The target is the flagellar protein FlbD from Lachnospiraceae, or possibly one domain of it: MIELIRLNGECLYVSYLQILSVEKIPETKVKLTTGDYYIVKNTLEDIEDQIKRFLHDVLLSGKVAVSDDGCE

The starting binder is a 121-residue nanobody: QVQLVESGGGLVQAGGSLRLSCAASGYLSRNATMGWFRQAPGKEREGVAAMALILDIPLYADSVKGRFTISRDKGKNTVYLQMDSLKPEDTATYYCAALTLSGDGTLYYHWGQGTQVTVSS

Predicted structure:
Amino acid sequence: MIELIRLNGECLYVSYLQILSVEKIPETKVKLTTGDYYIVKNTLEDIEDQIKRFLHDVLLSGKVAVSDDGCE
Amino acid sequence: QVQLVESGGGLVQAGGSLRLSCAASGYLSRNATMGWFRQAPGKEREGVAAMALILDIPLYADSVKGRFTISRDKGKNTVYLQMDSLKPEDTATYYCAALTLSGDGTLYYHWGQGTQVTVSS
Repeated sequence: MIELIRLNGECLYVSYLQILSVEKIPETKVKLTTGDYYIVKNTLEDIEDQIKRFLHDVLLSGKVAVSDDGCE
Repeated sequence: QVQLVESGGGLVQAGGSLRLSCAASGYLSRNATMGWFRQAPGKEREGVAAMALILDIPLYADSVKGRFTISRDKGKNTVYLQMDSLKPEDTATYYCAALTLSGDGTLYYHWGQGTQVTVSS
């Protein structure tokens, strides 16, 4: 999960895979696959570090989740 | 639907180099993660390197840091794994994988067929 801090100080947790785009304007705008977006206090570097940590824990920590591709 | 095809495997002497390629055909979301896993006979499949495509974030297992480099070609849905300073313990079948999120929030791995890498001493 990625921790985002909205401008009002509220914490919001999103899955990395729900993030569609991240823009700097002049605060950080995070757009989700749902069509929602949030203006957050997080820097781009902070978001990148959180994504890196999450993916390292999920993909590289020694467990492998294997599932069938449900598409033909 | 996405299909992944690996290439570039082969036999190489220790200390040598290989470059693997993984071409994705079909639809792949720009926020997917693509990566490489490997599996030696009788062992569990393990993650080697990955790239989060949203920001081109590279990740490496500790065992390959400094020796392997993941990259991609944005004009093509292709990721590469440059493997340098190869060791016999790097011998395995290397699988390309894509991690995606389904509409119901389920995480899916899409796997390639695998390409064999053999490093002789």

Residues are numbered sequentially along each chain, not by an antibody convention. Every structure and binding effect here is computed rather than measured, and may be mistaken.

The site is largely hydrophobic. The binder's CDR1 hydrogen-bonds around target residues Tyr16 to Leu20, while CDR2 lies against the helix running from Leu44 to Leu55. CDR3 touches target Leu17 and Leu59, and two framework residues meet target Val64. Each design is compared with the best one so far, the parent sequence.

## Design 1: T33Y

Against the parent sequence, T33Y is predicted to tie on binding. Thr33, in CDR1, hydrogen-bonds to target Tyr16. The much larger tyrosine yields no reliable model of the complex, so the tie is uncertain and has no structural explanation. Threonine stays.

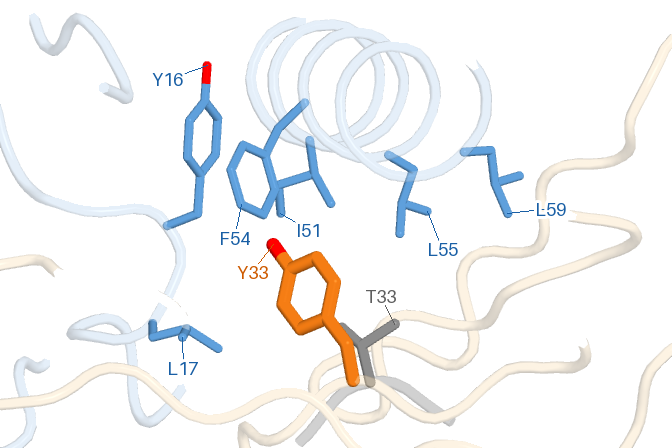
T33Y near target Tyr16, Phe54 and Leu55, with the old side chain in gray, the new one in orange and target residues in blue. Throughout, dashed lines are the polar contacts of just the one model drawn; the text goes by what most predictions agree on, which may be fewer bonds.

## Design 2: R30S

Prediction places R30S level with the parent sequence. In CDR1, Arg30 packs against target Leu20 and hydrogen-bonds to its backbone. Serine keeps the bond but loses the packing, while binder Ile54 picks up target Ser21. The long side chain seems dispensable, but with no predicted gain the parent stands.

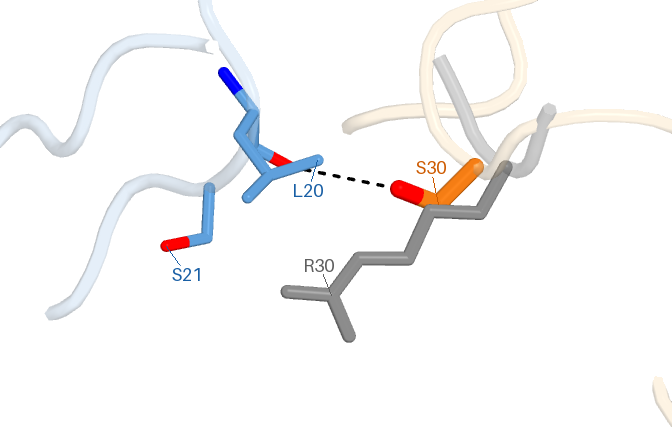
R30S beside target Leu20 and Ser21.

## Design 3: T106V

Built into the parent sequence, T106V is expected to preserve binding. Neither side chain at this CDR3 position makes a lasting contact with the target, so trading a hydroxyl for a methyl probably has nothing to act on. It is not kept.

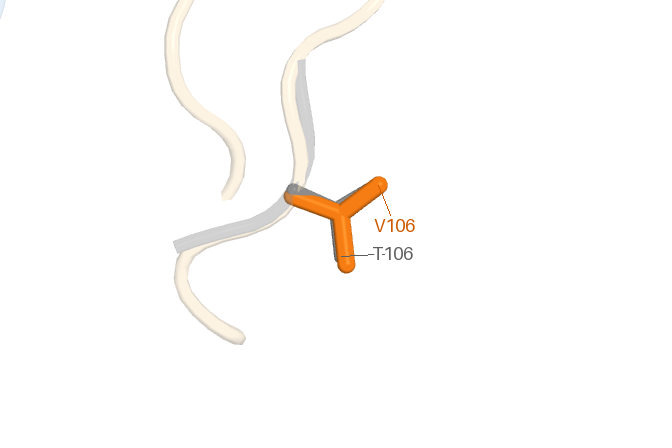
T106V, with no target residue close enough to be drawn.

## Design 4: H110L

For H110L, the predicted outcome is no change in affinity. Neither histidine nor leucine engages the target steadily from this end of CDR3. Elsewhere, binder Ile54 gains target Ile19, Arg30 loses its hydrogen bond, and binder Leu55 leaves target Glu48. The parent is unchanged.

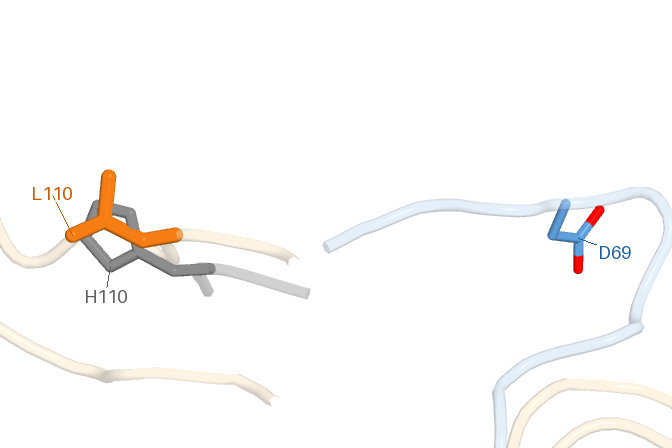
H110L with target Asp69.

## Design 5: H110N

H110N is expected to bind about as well as the parent sequence. Asparagine also finds no steady partner, and the Arg30 bond to target Leu20 again disappears. With polar and greasy replacements behaving alike, position 110 appears to contribute little, and histidine remains.

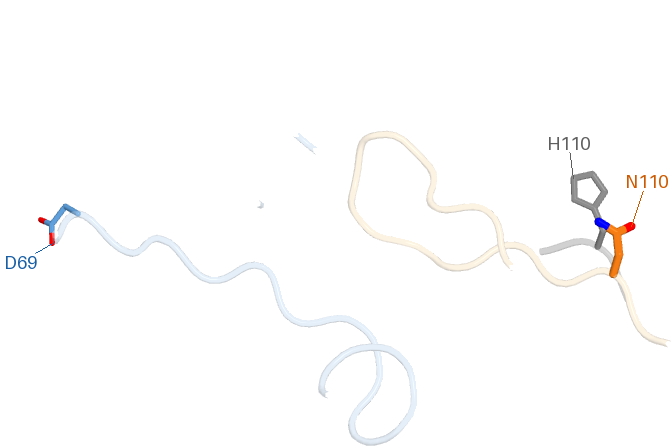
H110N with target Asp69.

## Design 6: L101M

Modelling puts L101M on a par with the parent sequence. Leu101, in CDR3, rests on target Leu17, and the longer, flexible methionine reaches Gln18 as well. Touching that polar neighbor probably buries little extra hydrophobic surface. Leucine is retained.

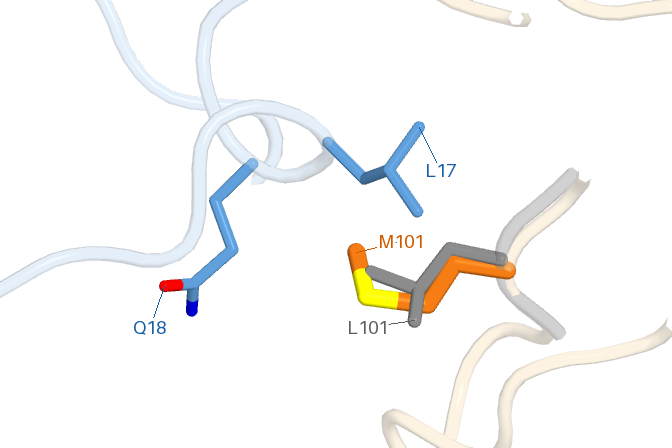
L101M beside target Leu17 and Gln18.

## Design 7: L59Y

Introduced into the parent sequence, L59Y is predicted to leave binding much as it was. Binder Leu59, in CDR2, packs against target Lys52 and Leu55. Tyrosine instead covers target Leu55, His56 and Leu59 and hydrogen-bonds to His56. The binder shifts, gaining packing on target Tyr16, Phe54 and Leu55 but losing the Arg30 bond and binder Leu55's contact with target Glu48. These changes may cancel, and the parent stands.

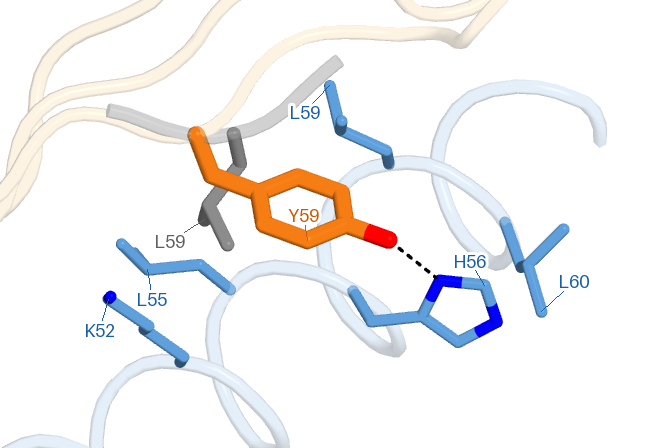
L59Y against target Lys52, Leu55, His56 and Leu59.

## Design 8: T33V

For T33V, the prediction is a gain of affinity. Valine gives up threonine's hydrogen bond to target Tyr16 and packs against Tyr16, Phe54 and Leu55. The two side chains are nearly the same shape, so this patch seems to prefer a nonpolar group of that size, an advantage the bulky tyrosine did not show.

The binder also resettles. The backbones of its Leu53 and Ile54 now hydrogen-bond to target Tyr16, plausibly replacing the lost bond, and its Ala52 meets target Leu55. CDR2 gives up some packing on target Leu44, Glu48 and Lys52. T33V becomes the parent sequence.

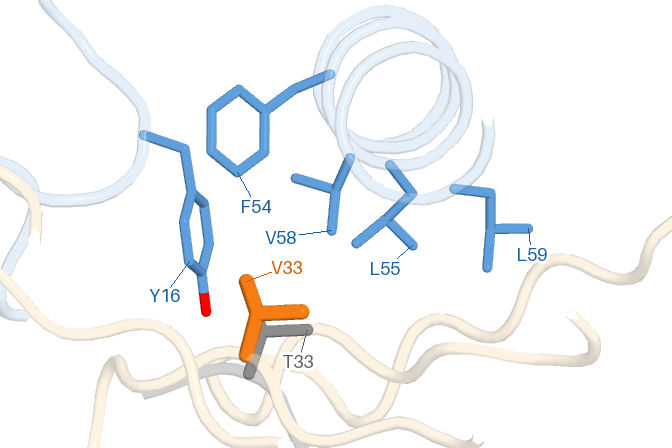
T33V among target Tyr16, Phe54, Leu55, Val58 and Leu59.

## Design 9: L59I

Against the new parent sequence, L59I is expected to lose on binding. Binder Leu59 now lies on target Leu55, His56 and Leu59. Isoleucine keeps the first two and adds Lys52 and Leu60, but the binder moves. Its Ile54 gains packing on target Ile19 to Ser21, while both backbone bonds to Tyr16 and the Ala52 contact vanish. Branching close to the backbone may seat CDR2 less well, so leucine stays.

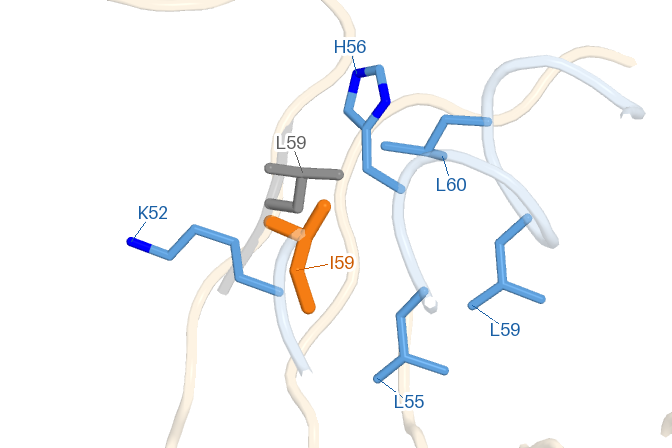
L59I against target Lys52, Leu55, His56, Leu59 and Leu60.

## Design 10: I54Y

Prediction places I54Y far below the parent sequence. Ile54, in CDR2, both packs on target Tyr16 and bonds to it through the backbone. With tyrosine there is no trustworthy pose to inspect. The ring may be too large to let the loop lie so close, and the substitution is dropped.

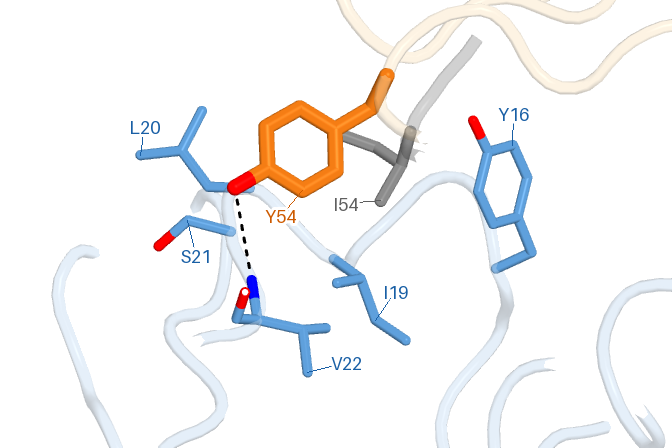
I54Y near target Tyr16, Ile19, Leu20, Ser21 and Val22.

## Design 11: Y109W

Engineered into the parent sequence, Y109W is predicted to tighten binding. Tyr109, in CDR3, touched target Leu59 at the start but has no steady contact in this parent. Tryptophan packs on target Val58 and Val64 and hydrogen-bonds to the Val58 backbone, while its own backbone pairs with those of Ala65 and Ser67. The indole offers a broad nonpolar face plus an NH donor, which likely suits the end of this helix.

Binder Leu99 and Leu101 release target Leu17, while Asn31 gains packing on target Tyr16 and Ile54 on Leu20 and Ser21. The parent sequence is now T33V+Y109W.

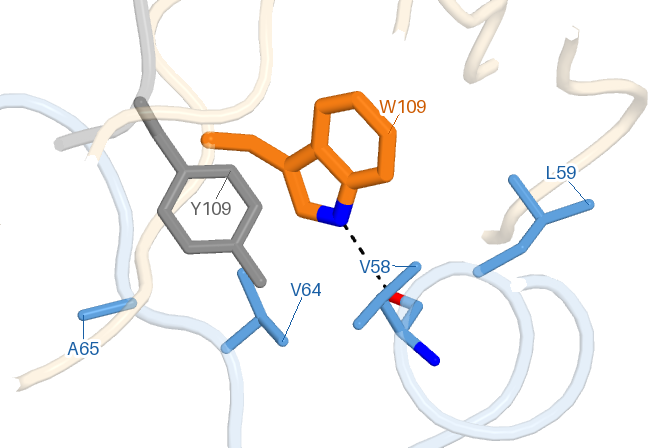
Y109W beside target Val58, Leu59, Val64 and Ala65, with the old binder laid onto the new pose.

## Design 12: M51P

For M51P, the predicted outcome is a large loss of affinity. Met51, in CDR2, only grazes target Leu55, so lost contact hardly explains it, and the proline variant has no dependable pose. Proline removes a backbone NH and restricts the chain, which may distort the strand leading into the loop. Methionine stays.

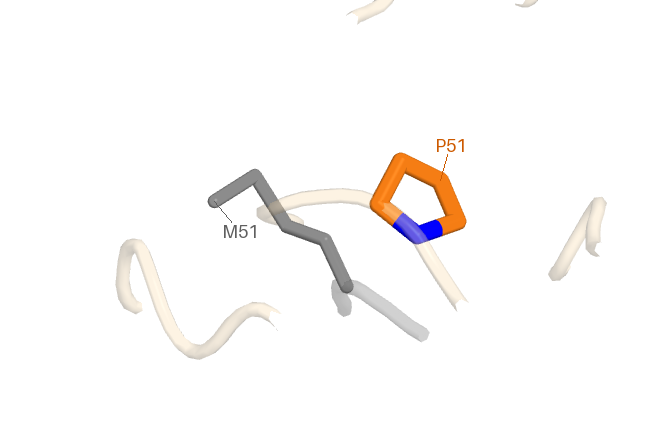
M51P, with no target residue near enough to be drawn.

## Design 13: L59T

L59T is predicted to bind more weakly than the parent sequence. Leucine covers target Leu55 and His56, whereas the shorter, polar threonine reaches only Leu55. Other contacts reshuffle, with binder Asn31 losing its packing on target Tyr16 and Leu99 moving from target Phe54 to Leu17. Threonine shares isoleucine's branched beta carbon, which leucine and the tolerated tyrosine lack, so shape may matter here, though tyrosine was tried in an earlier parent. Leucine is kept.

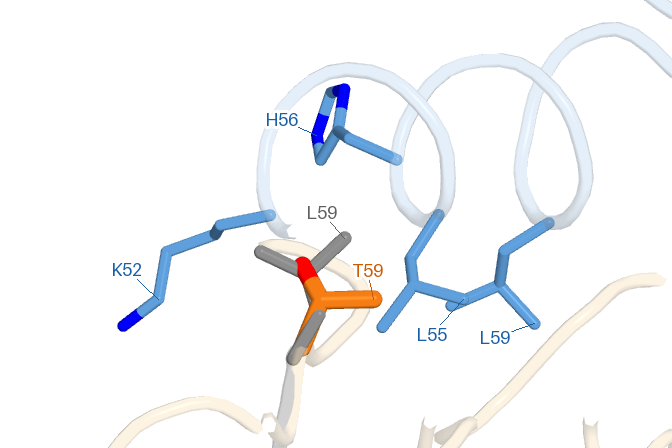
L59T near target Lys52, Leu55, His56 and Leu59.

## Design 14: L55N

Modelling ranks L55N below the parent sequence. Binder Leu55, in CDR2, lightly brushes target Val22, Leu44, Glu48 and Ile51. Asparagine retains only a faint contact with Glu48, and neighboring Ile54 loses target Leu20. Even loose cover of this mostly nonpolar patch appears useful, and an amide seems a poor replacement. The parent stands.

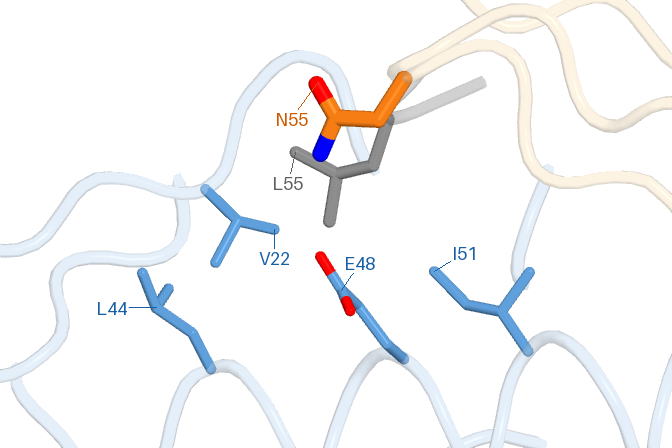
L55N near target Val22, Leu44, Glu48 and Ile51.

## Design 15: R30K

Placed in the parent sequence, R30K is expected to maintain binding. Lysine keeps the positive charge but loses both the packing and the hydrogen bond to target Leu20. Together with R30S, this suggests that those contacts add little. Arginine remains.

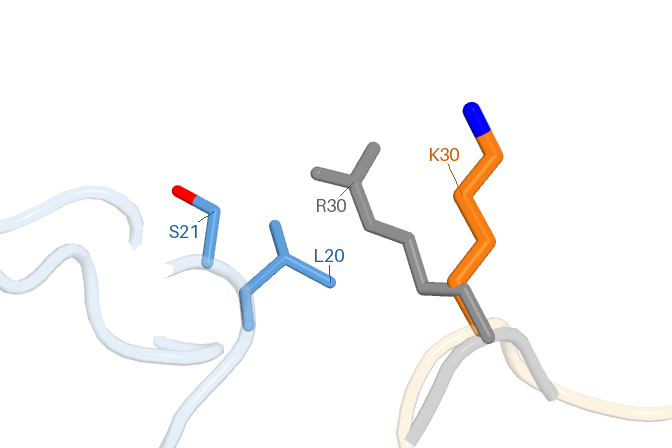
R30K near target Leu20 and Ser21.

## Design 16: I57V

For I57V, the prediction is higher affinity. Valine, one carbon smaller, keeps all of isoleucine's packing from CDR2 onto target Glu48, Ile51 and Lys52. Binder Leu55 now packs on target Glu48, while Ile54 loses Ser21. The loop may sit more comfortably against the helix, although such similar contacts do not fully explain the result. I57V is carried forward.

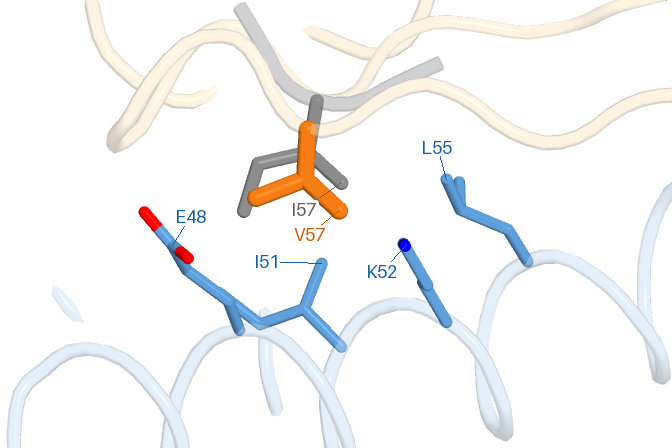
I57V against target Glu48, Ile51, Lys52 and Leu55.

## What the target asks of a binder

The best design is T33V+I57V+Y109W, predicted to bind far better than the start, with a confidently modelled interface: QVQLVESGGGLVQAGGSLRLSCAASGYLSRNAVMGWFRQAPGKEREGVAAMALILDVPLYADSVKGRFTISRDKGKNTVYLQMDSLKPEDTATYYCAALTLSGDGTLYWHWGQGTQVTVSS

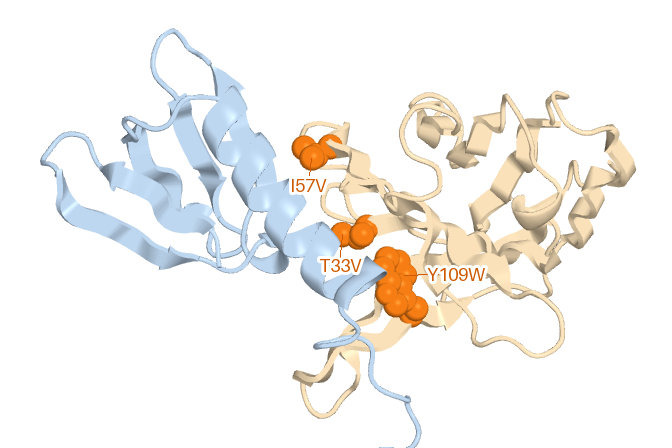
The final complex, with the target in pale blue, the binder in pale orange and the side chains that differ from the start as orange spheres.

The predictions favor close nonpolar packing, anchored by hydrogen bonds that involve the backbone. Target Tyr16 is central, bonding to the backbones of binder Asn31, Leu53 and Ile54. Beside it, position 33 does best with a small hydrophobic valine covering target Tyr16 and Leu55.

In CDR2, the models prefer aliphatic side chains of the right shape: isoleucine at 54 against target Tyr16 and Leu20, leucine at 55 against Val22 and Glu48, valine at 57 against Glu48, Ile51 and Lys52, and leucine at 59 against Leu55, His56 and Leu60. In CDR3 they favor tryptophan at 109, which in the final complex packs on target Val58 and Leu59 and bonds to the Val58 backbone. Binder Leu99 and Leu107 cover target Phe54, though neither was varied.

The predictions argue most strongly against proline at binder position 51 and tyrosine at 54, and also against asparagine at 55 and beta-branched residues at 59. The substitutions tried at 30, 101, 106 and 110 make little predicted difference, a reminder that a contact gained or lost at the periphery need not change binding.